A tyrosine sits partway along the helical surface of Skp, the outer membrane chaperone that was our target, offering an aromatic ring in a stretch rich in glutamine. We will follow a minibinder of 81 residues as it was altered against that surface. All the structures and outcomes here were computed, and none was measured.

Here is the target: MKQLKTLLLATALCIGTVSFTQAQSKIAHINTQELITAMPAMKAAQTQLETLSKTYQADLQTMGKEYQTKAQQYESEAPSKTDEENSKRGQELQTMQQNIQQFQGQAQKDLQTKEMDLLQPITEKAKAAILKVSRAQGFDYVLDTAQGVTILADGKNLLDDVKKELGI

And here is the starting binder: SNSHLSSKERARAFFKKLLRQFMREMIDFFRWLYLFKARRIRSDYAGGGISAAEDEAQLEEARAEFLGLKAELEALIRAAR

This is the structural model for those sequences.
Amino acid sequence: MKQLKTLLLATALCIGTVSFTQAQSKIAHINTQELITAMPAMKAAQTQLETLSKTYQADLQTMGKEYQTKAQQYESEAPSKTDEENSKRGQELQTMQQNIQQFQGQAQKDLQTKEMDLLQPITEKAKAAILKVSRAQGFDYVLDTAQGVTILADGKNLLDDVKKELGI
Amino acid sequence: SNSHLSSKERARAFFKKLLRQFMREMIDFFRWLYLFKARRIRSDYAGGGISAAEDEAQLEEARAEFLGLKAELEALIRAAR
Repeated sequence: MKQLKTLLLATALCIGTVSFTQAQSKIAHINTQELITAMPAMKAAQTQLETLSKTYQADLQTMGKEYQTKAQQYESEAPSKTDEENSKRGQELQTMQQNIQQFQGQAQKDLQTKEMDLLQPITEKAKAAILKVSRAQGFDYVLDTAQGVTILADGKNLLDDVKKELGI
Repeated sequence: SNSHLSSKERARAFFKKLLRQFMREMIDFFRWLYLFKARRIRSDYAGGGISAAEDEAQLEEARAEFLGLKAELEALIRAAR
């Protein structure tokens, strides 16, 4: 009687503790921005983007200077020119502006496309390393603390282990 | 309106208008370029990463360019004839 009641109580405690343990998730965190910044491929990507952006910047500065100089010349000379010549000069400036607008649009597209093309393989490599490390350590979730929506991250920080996986 | 201006005065005003419009477009592009660089560089810095002096210098150069163009436009507006 007493031994049966003790066994039932012990069994109930074991069931209760197992059920409580099974409800817990194992959660880690990592700052993906800090990880990506540490990757050598990110420095190479930044250099390539700066080179391309400086090329477009220099070309647009040259085009802008040429437009500004010509517009100022045509403005100052307008009283000494015929209406026909001033109309023709106006059309020339409008054509120059349209060409520069097209070049600006192409520059923005090329810079955005280049950034995406350079960062995509870096991001995929970082994600694969995070997944490998987190699965090997038995985590169910990994919170990205780079997004600014995480208020508390007291669990395991994977940054050092993921950097080791990447050989950095 | 422009109805009492000579054709030559209207032509001068037209060229001034074209230049102001063009300068605004250039300012908008260089502002965009600054923000394009700043988004990437500031993101690296704000995450507790190492700020490289080269990256901060590149960002300040881009900022100075867009602000320089803005100052030029403001001067053109003040000097309007």

That tyrosine is Skp's Tyr67, and the binder's first helix met it with Leu19 and Phe22. Toward one end of that helix, Phe15 nestled among the target's Tyr74, Ala78 and Leu93. Toward the other, Trp32 and Phe36 lay against the target's Leu111. Each trial altered the best design so far, which I'll call the incumbent.

The first trial combined Phe22Val with Phe30Ser, and the pair was predicted to boost binding. Phe22 had touched Skp's Gly64, Tyr67 and Ile100, whereas the smaller valine met Tyr67 and Gln97. Phe30 had rested on Skp's Gln57, Leu60 and Gln61, and serine made no lasting contact. The binder shifted, and its Lys8 gained a salt bridge to the target's Asp83. Perhaps shedding bulk let the helix settle better, though neither change can take the credit alone. Both were carried forward.

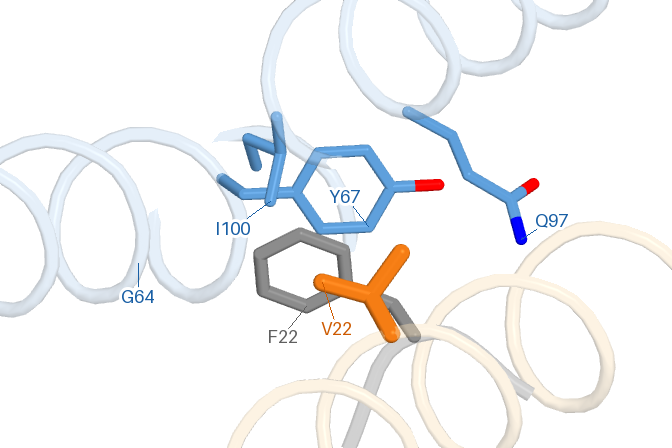
Phe22Val beside Skp's Gly64, Tyr67, Gln97 and Ile100, with the old side chain gray, the new one orange and target residues blue. Only one of the repeated predictions is pictured each time, with dashes for its possible hydrogen bonds; only those that persist from model to model count as bonds in the text.

Next came Lys16His with Leu19Ile, predicted to be severely damaging. Histidine stayed against the target's Glu75 and added a hydrogen bond. Isoleucine kept Skp's Ala71 but traded Tyr67 and Gln68 for Gln72. Because isoleucine branches close to the backbone, it may have lacked leucine's reach toward the tyrosine. Replacing lysine with a mostly neutral histidine beside a glutamate could also have hurt.

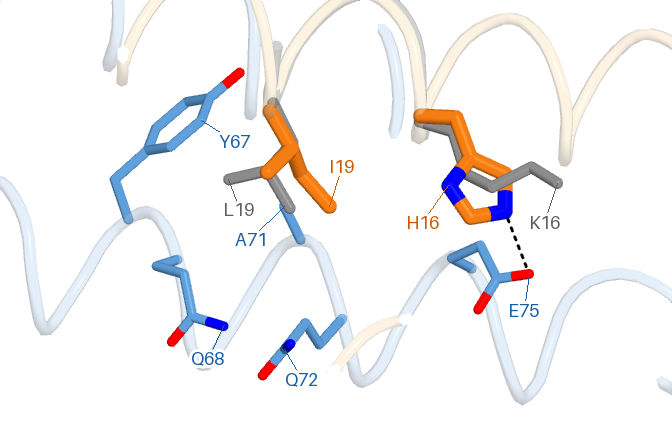
Leu19Ile and Lys16His with Skp's Tyr67, Gln68, Ala71, Gln72 and Glu75.

The third trial, Lys8Ile with Trp32His, was predicted to diminish binding greatly. Lys8 had held Skp's Pro79, Asp83 and the backbone of Lys81. With the binder now in a different pose, isoleucine lay on the target's Tyr74 and Leu93. Histidine gave up tryptophan's packing on Skp's Gln108, Leu111 and Gln112 and hydrogen-bonded to Glu115. Either the charge or the broad ring may have been keeping the helix in register, and the incumbent retained both.

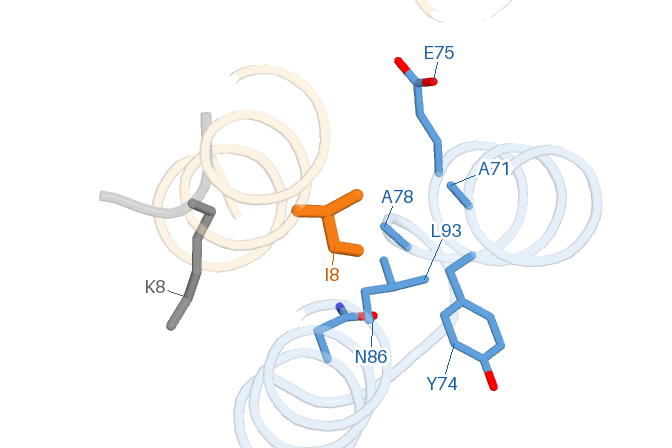
Lys8Ile with Skp's Ala71, Tyr74, Glu75, Ala78, Asn86 and Leu93, the old binder laid onto the new pose.

Gln21Glu was predicted to be tolerated. The binder's glutamine had only grazed Skp's Gln97, and glutamate formed a hydrogen bond with it. An exposed hydrogen bond competes with water, which may be why it bought nothing appreciable. The incumbent stayed.

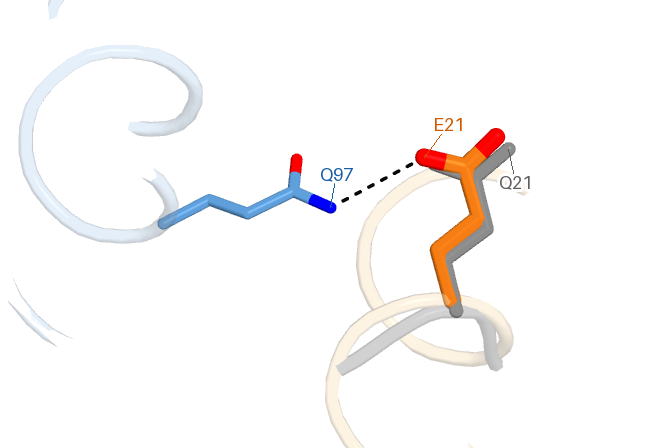
Gln21Glu beside the target's Gln97.

In the fifth trial, Leu19Thr and Arg39Lys together were predicted to diminish binding. Threonine still touched Skp's Tyr67, and hydrogen-bonded to it through the backbone, but let go of Gln68 and Ala71. Lysine preserved arginine's salt bridge to the target's Glu115. I would suspect the short, polar threonine, which covered less of leucine's patch, although the trial did not separate the two.

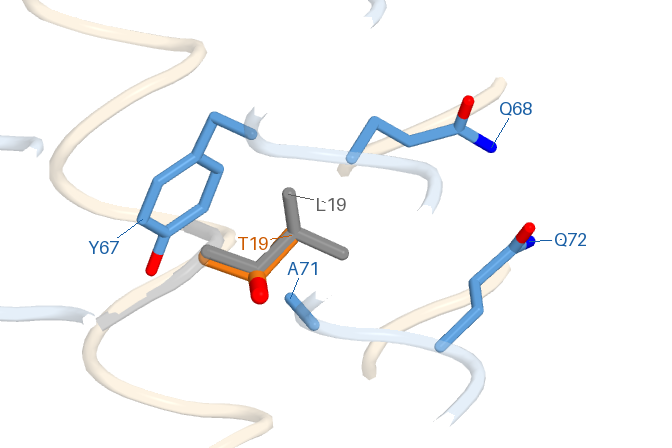
Leu19Thr among Skp's Tyr67, Gln68, Ala71 and Gln72.

With Asp44Asn, predicted binding was essentially unchanged. The aspartate, at the far end of the binder's first helix, had no stable partner, and asparagine merely brushed Skp's Gln33, Thr37, Met42 and Gln46. The negative charge seemed dispensable there, but removing it earned no place in the incumbent.

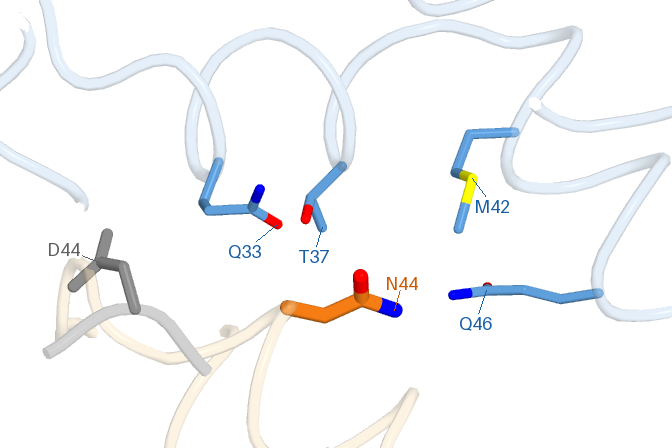
Asp44Asn near Skp's Gln33, Thr37, Met42 and Gln46, with the old binder laid onto the new pose.

Phe14Asp arrived with Leu19Phe, a combination predicted to be tolerated. Aspartate gave up the contacts Phe14 had made with Skp's Gly90 and Gln94, while the new ring at binder position 19 retained leucine's partners, Tyr67, Gln68 and Ala71. Either both changes were mild or one offset the other. Neither was kept.

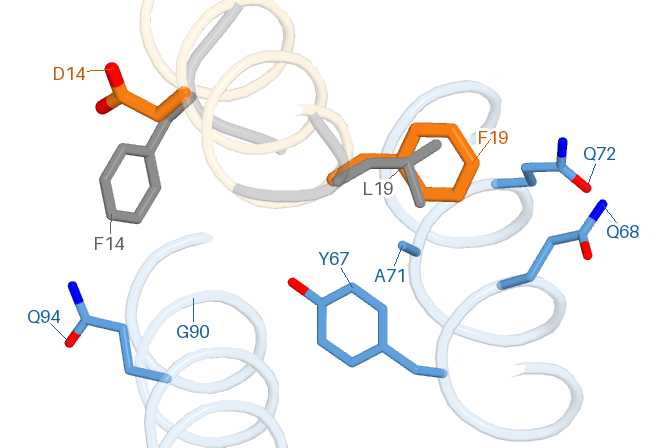
Leu19Phe and Phe14Asp with Skp's Tyr67, Gln68, Ala71, Gln72, Gly90 and Gln94.

Over on the binder's second helix, Leu69Met was predicted to leave binding about where it was. Leucine had scarcely reached Skp's Gln61, and the longer, flexible methionine settled against it. A greasy side chain meeting a polar one away from the main binding helix apparently offered little, and leucine remained.

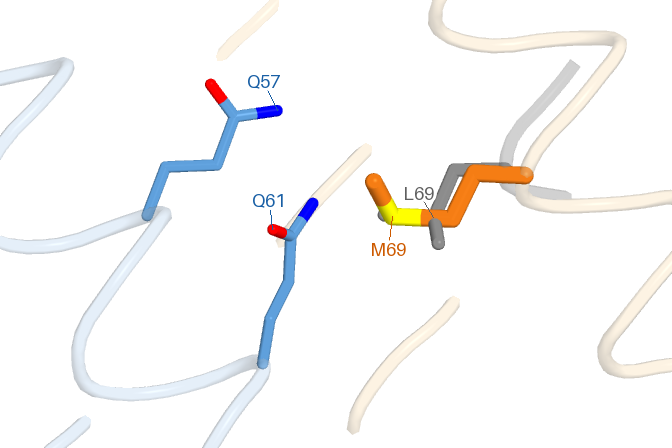
Leu69Met near the target's Gln57 and Gln61.

The ninth trial was Val22Ile, and it was predicted to diminish binding sharply. Isoleucine held on to Skp's Tyr67 but exchanged Gln97 for Ile100, which the original phenylalanine had also touched. Further along, the binder's Phe14 lost the target's Gly90 and Gln94, and its Arg12 lost Ala78. New contacts, including a salt bridge from binder Lys16 to Skp's Glu75, did not make up the difference. Notice that this took just one extra carbon. My inference is that side chains larger than valine here disturbed how the helix lay.

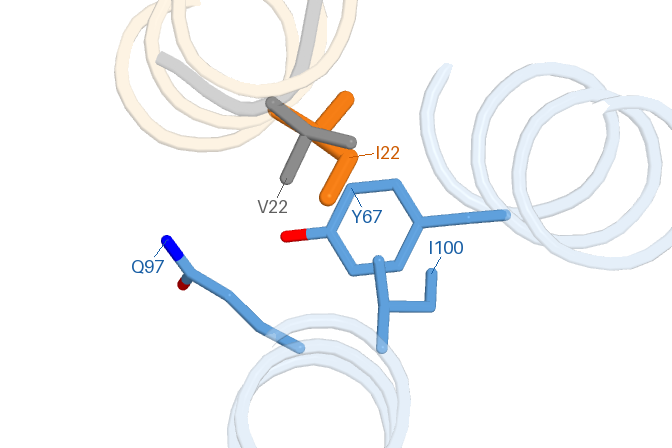
Val22Ile with Skp's Tyr67, Gln97 and Ile100.

Pairing Leu19Phe with Met26Glu was predicted to be neutral. This time the ring lay against Skp's Gln68, Ala71 and Gln72, leaving Tyr67. Methionine had covered the target's Leu60 and Gly64, which glutamate only skimmed. The contacts don't explain why those losses cost so little, and they warn us against blaming the earlier Leu19Ile pair on the loss of Tyr67 alone. The incumbent stood.

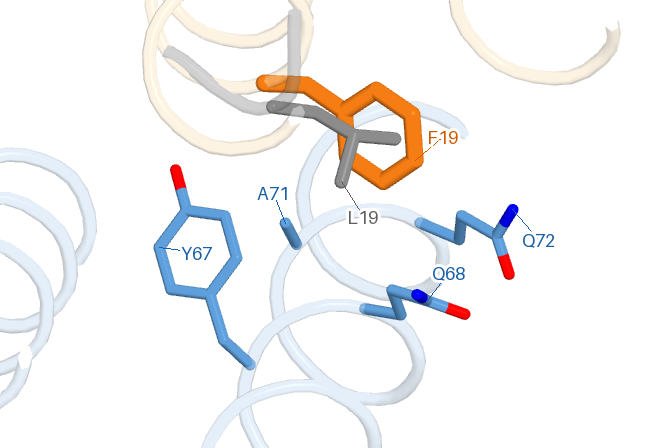
Leu19Phe beside Skp's Tyr67, Gln68, Ala71 and Gln72.

Ser7Lys and Leu19Tyr followed, and were predicted to be damaging. Tyrosine kept the same target partners as leucine. Lysine replaced serine's hydrogen bond to Skp's Asp83 with a salt bridge, but the binder's neighbouring Lys8 lost its own bridge to Asp83, along with its hydrogen bond to the backbone of Skp's Lys81. The adjacent lysines may have competed for one carboxylate, though a cost from the tyrosine's hydroxyl cannot be excluded.

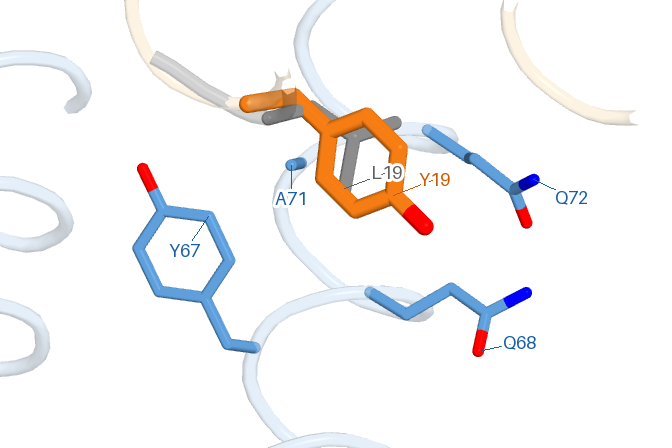
Leu19Tyr with the target's Tyr67, Gln68, Ala71 and Gln72.

The twelfth trial joined Gln21Glu to Asp44Thr and was predicted to diminish binding. Glutamate again hydrogen-bonded to Skp's Gln97, and threonine touched Skp's Thr37 where aspartate had been free. So a design could gain contacts and still fall behind. Since Gln21Glu alone had been tolerated, suspicion fell on the threonine.

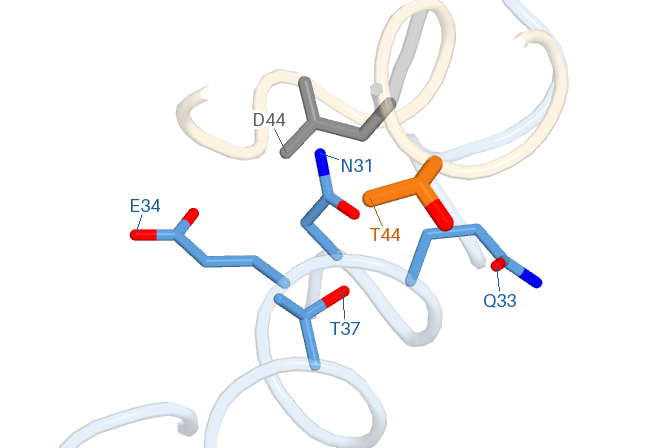
Asp44Thr near Skp's Asn31, Gln33, Glu34 and Thr37.

For Tyr45Asn, the predicted effect was damaging. Neither side chain held a steady contact with Skp, so there was no direct explanation. Elsewhere, some contacts appeared, while the binder's Phe15 lost the target's Gly90 and its Leu76 lost Gln68. The tyrosine may have helped to shape the binder itself.

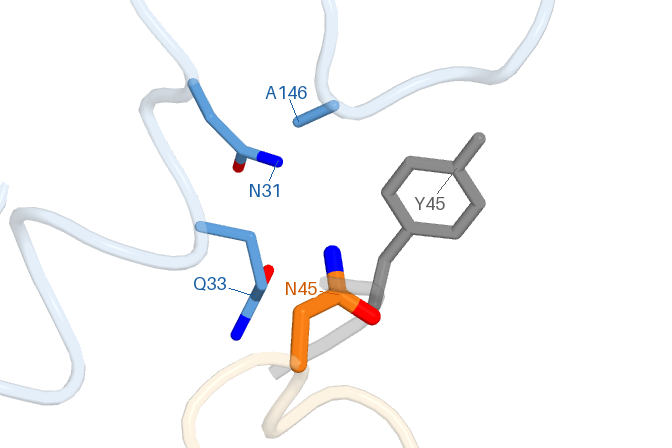
Tyr45Asn with Skp's Asn31, Gln33 and Ala146, the old binder superimposed on the new pose.

Arg12Lys was predicted to be tolerated. Arginine had formed a salt bridge with Skp's Glu75, hydrogen-bonded to its backbone, and leaned on Ala78 and Pro79. Lysine kept only the packing and salt bridge with Glu75, suggesting that a positive charge on a long side chain was enough. The incumbent retained arginine.

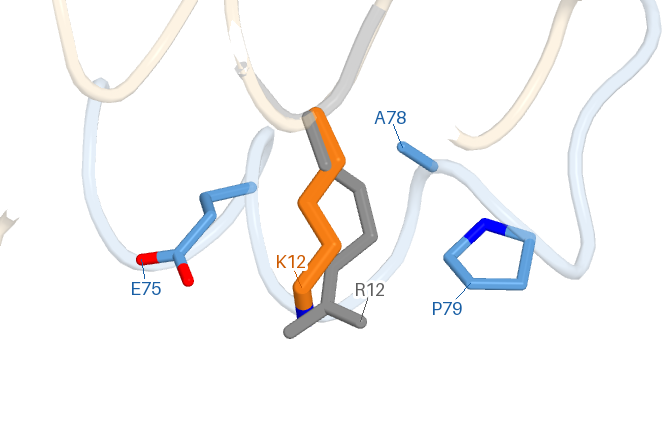
Arg12Lys beside Skp's Glu75, Ala78 and Pro79.

Then Asp44Thr was tried alone, and was predicted to diminish binding. Here neither residue had a lasting target partner, and, amid gains elsewhere, the binder's Phe15 and Leu76 again lost Skp's Gly90 and Gln68, respectively. Because asparagine had been tolerated, lost charge was an unlikely cause. Threonine's branching may have suited the backbone poorly near the helix end, which would fit both trials that contained it.

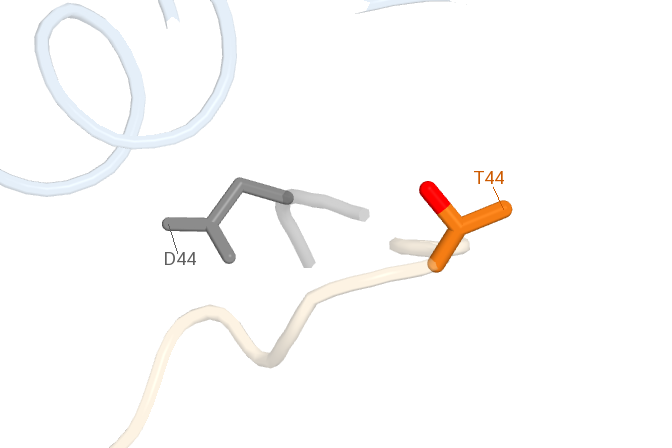
Asp44Thr with the old binder laid onto the new pose and no target residue near enough to draw.

The sixteenth trial, Phe36Asp, was predicted to be advantageous. Phenylalanine had lain against Skp's Leu111, Gln112 and Glu115. Aspartate surrendered that packing and put a negative charge close to Glu115, while the binder's Phe29 lost the target's Gln108. Ordinarily we would count all of that against a design, and the contacts don't explain the gain. Removing a bulky ring may have eased the fit, but that is conjecture. The change was carried forward.

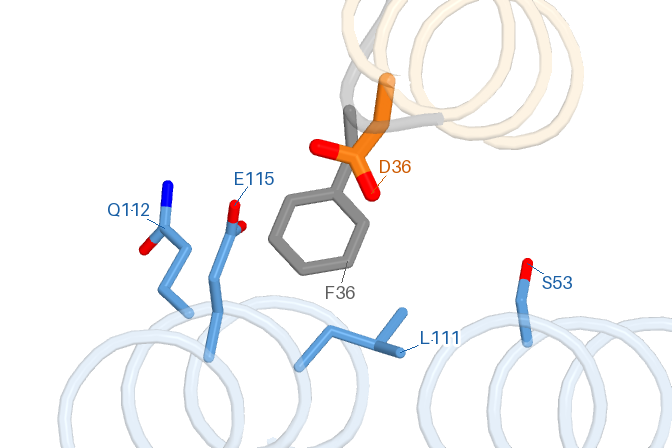
Phe36Asp with Skp's Ser53, Leu111, Gln112 and Glu115.

That made the overall best design the one carrying Phe22Val, Phe30Ser and Phe36Asp. It was predicted to bind far better than the start, with a confidently modelled interface.

Its sequence was: SNSHLSSKERARAFFKKLLRQVMREMIDFSRWLYLDKARRIRSDYAGGGISAAEDEAQLEEARAEFLGLKAELEALIRAAR

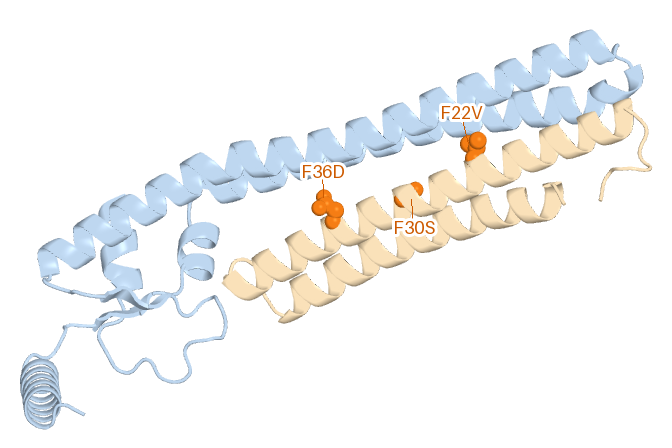
The whole final complex, with Skp pale blue, the binder pale orange and the side chains that differ from the start as orange spheres.

So what did this target want? The predictions favored one long helix with a nonpolar face: binder Phe15 and Leu18 on Skp's Leu93, Leu19 and Val22 on its Tyr67, Phe29 on its Leu60, and Trp32 on its Leu111. Binder position 22 did best with a small valine, and position 19 with leucine or phenylalanine. Around that face, long, positively charged side chains met the target's acids, with binder Lys8 on Asp83, Arg12 on Glu75, Arg39 on Glu115, and Lys37 and Arg40 on Glu50.

On the binder, the predictions argued against isoleucine at 22, threonine at 44 and asparagine at 45, and preferred aspartate to phenylalanine at 36. Less certainly, because those changes came in pairs, they favored serine at 30, keeping Lys8, Lys16 and Trp32, and avoiding lysine at 7 and isoleucine, threonine or tyrosine at 19. How the whole helix sat seemed to matter more than any one added contact.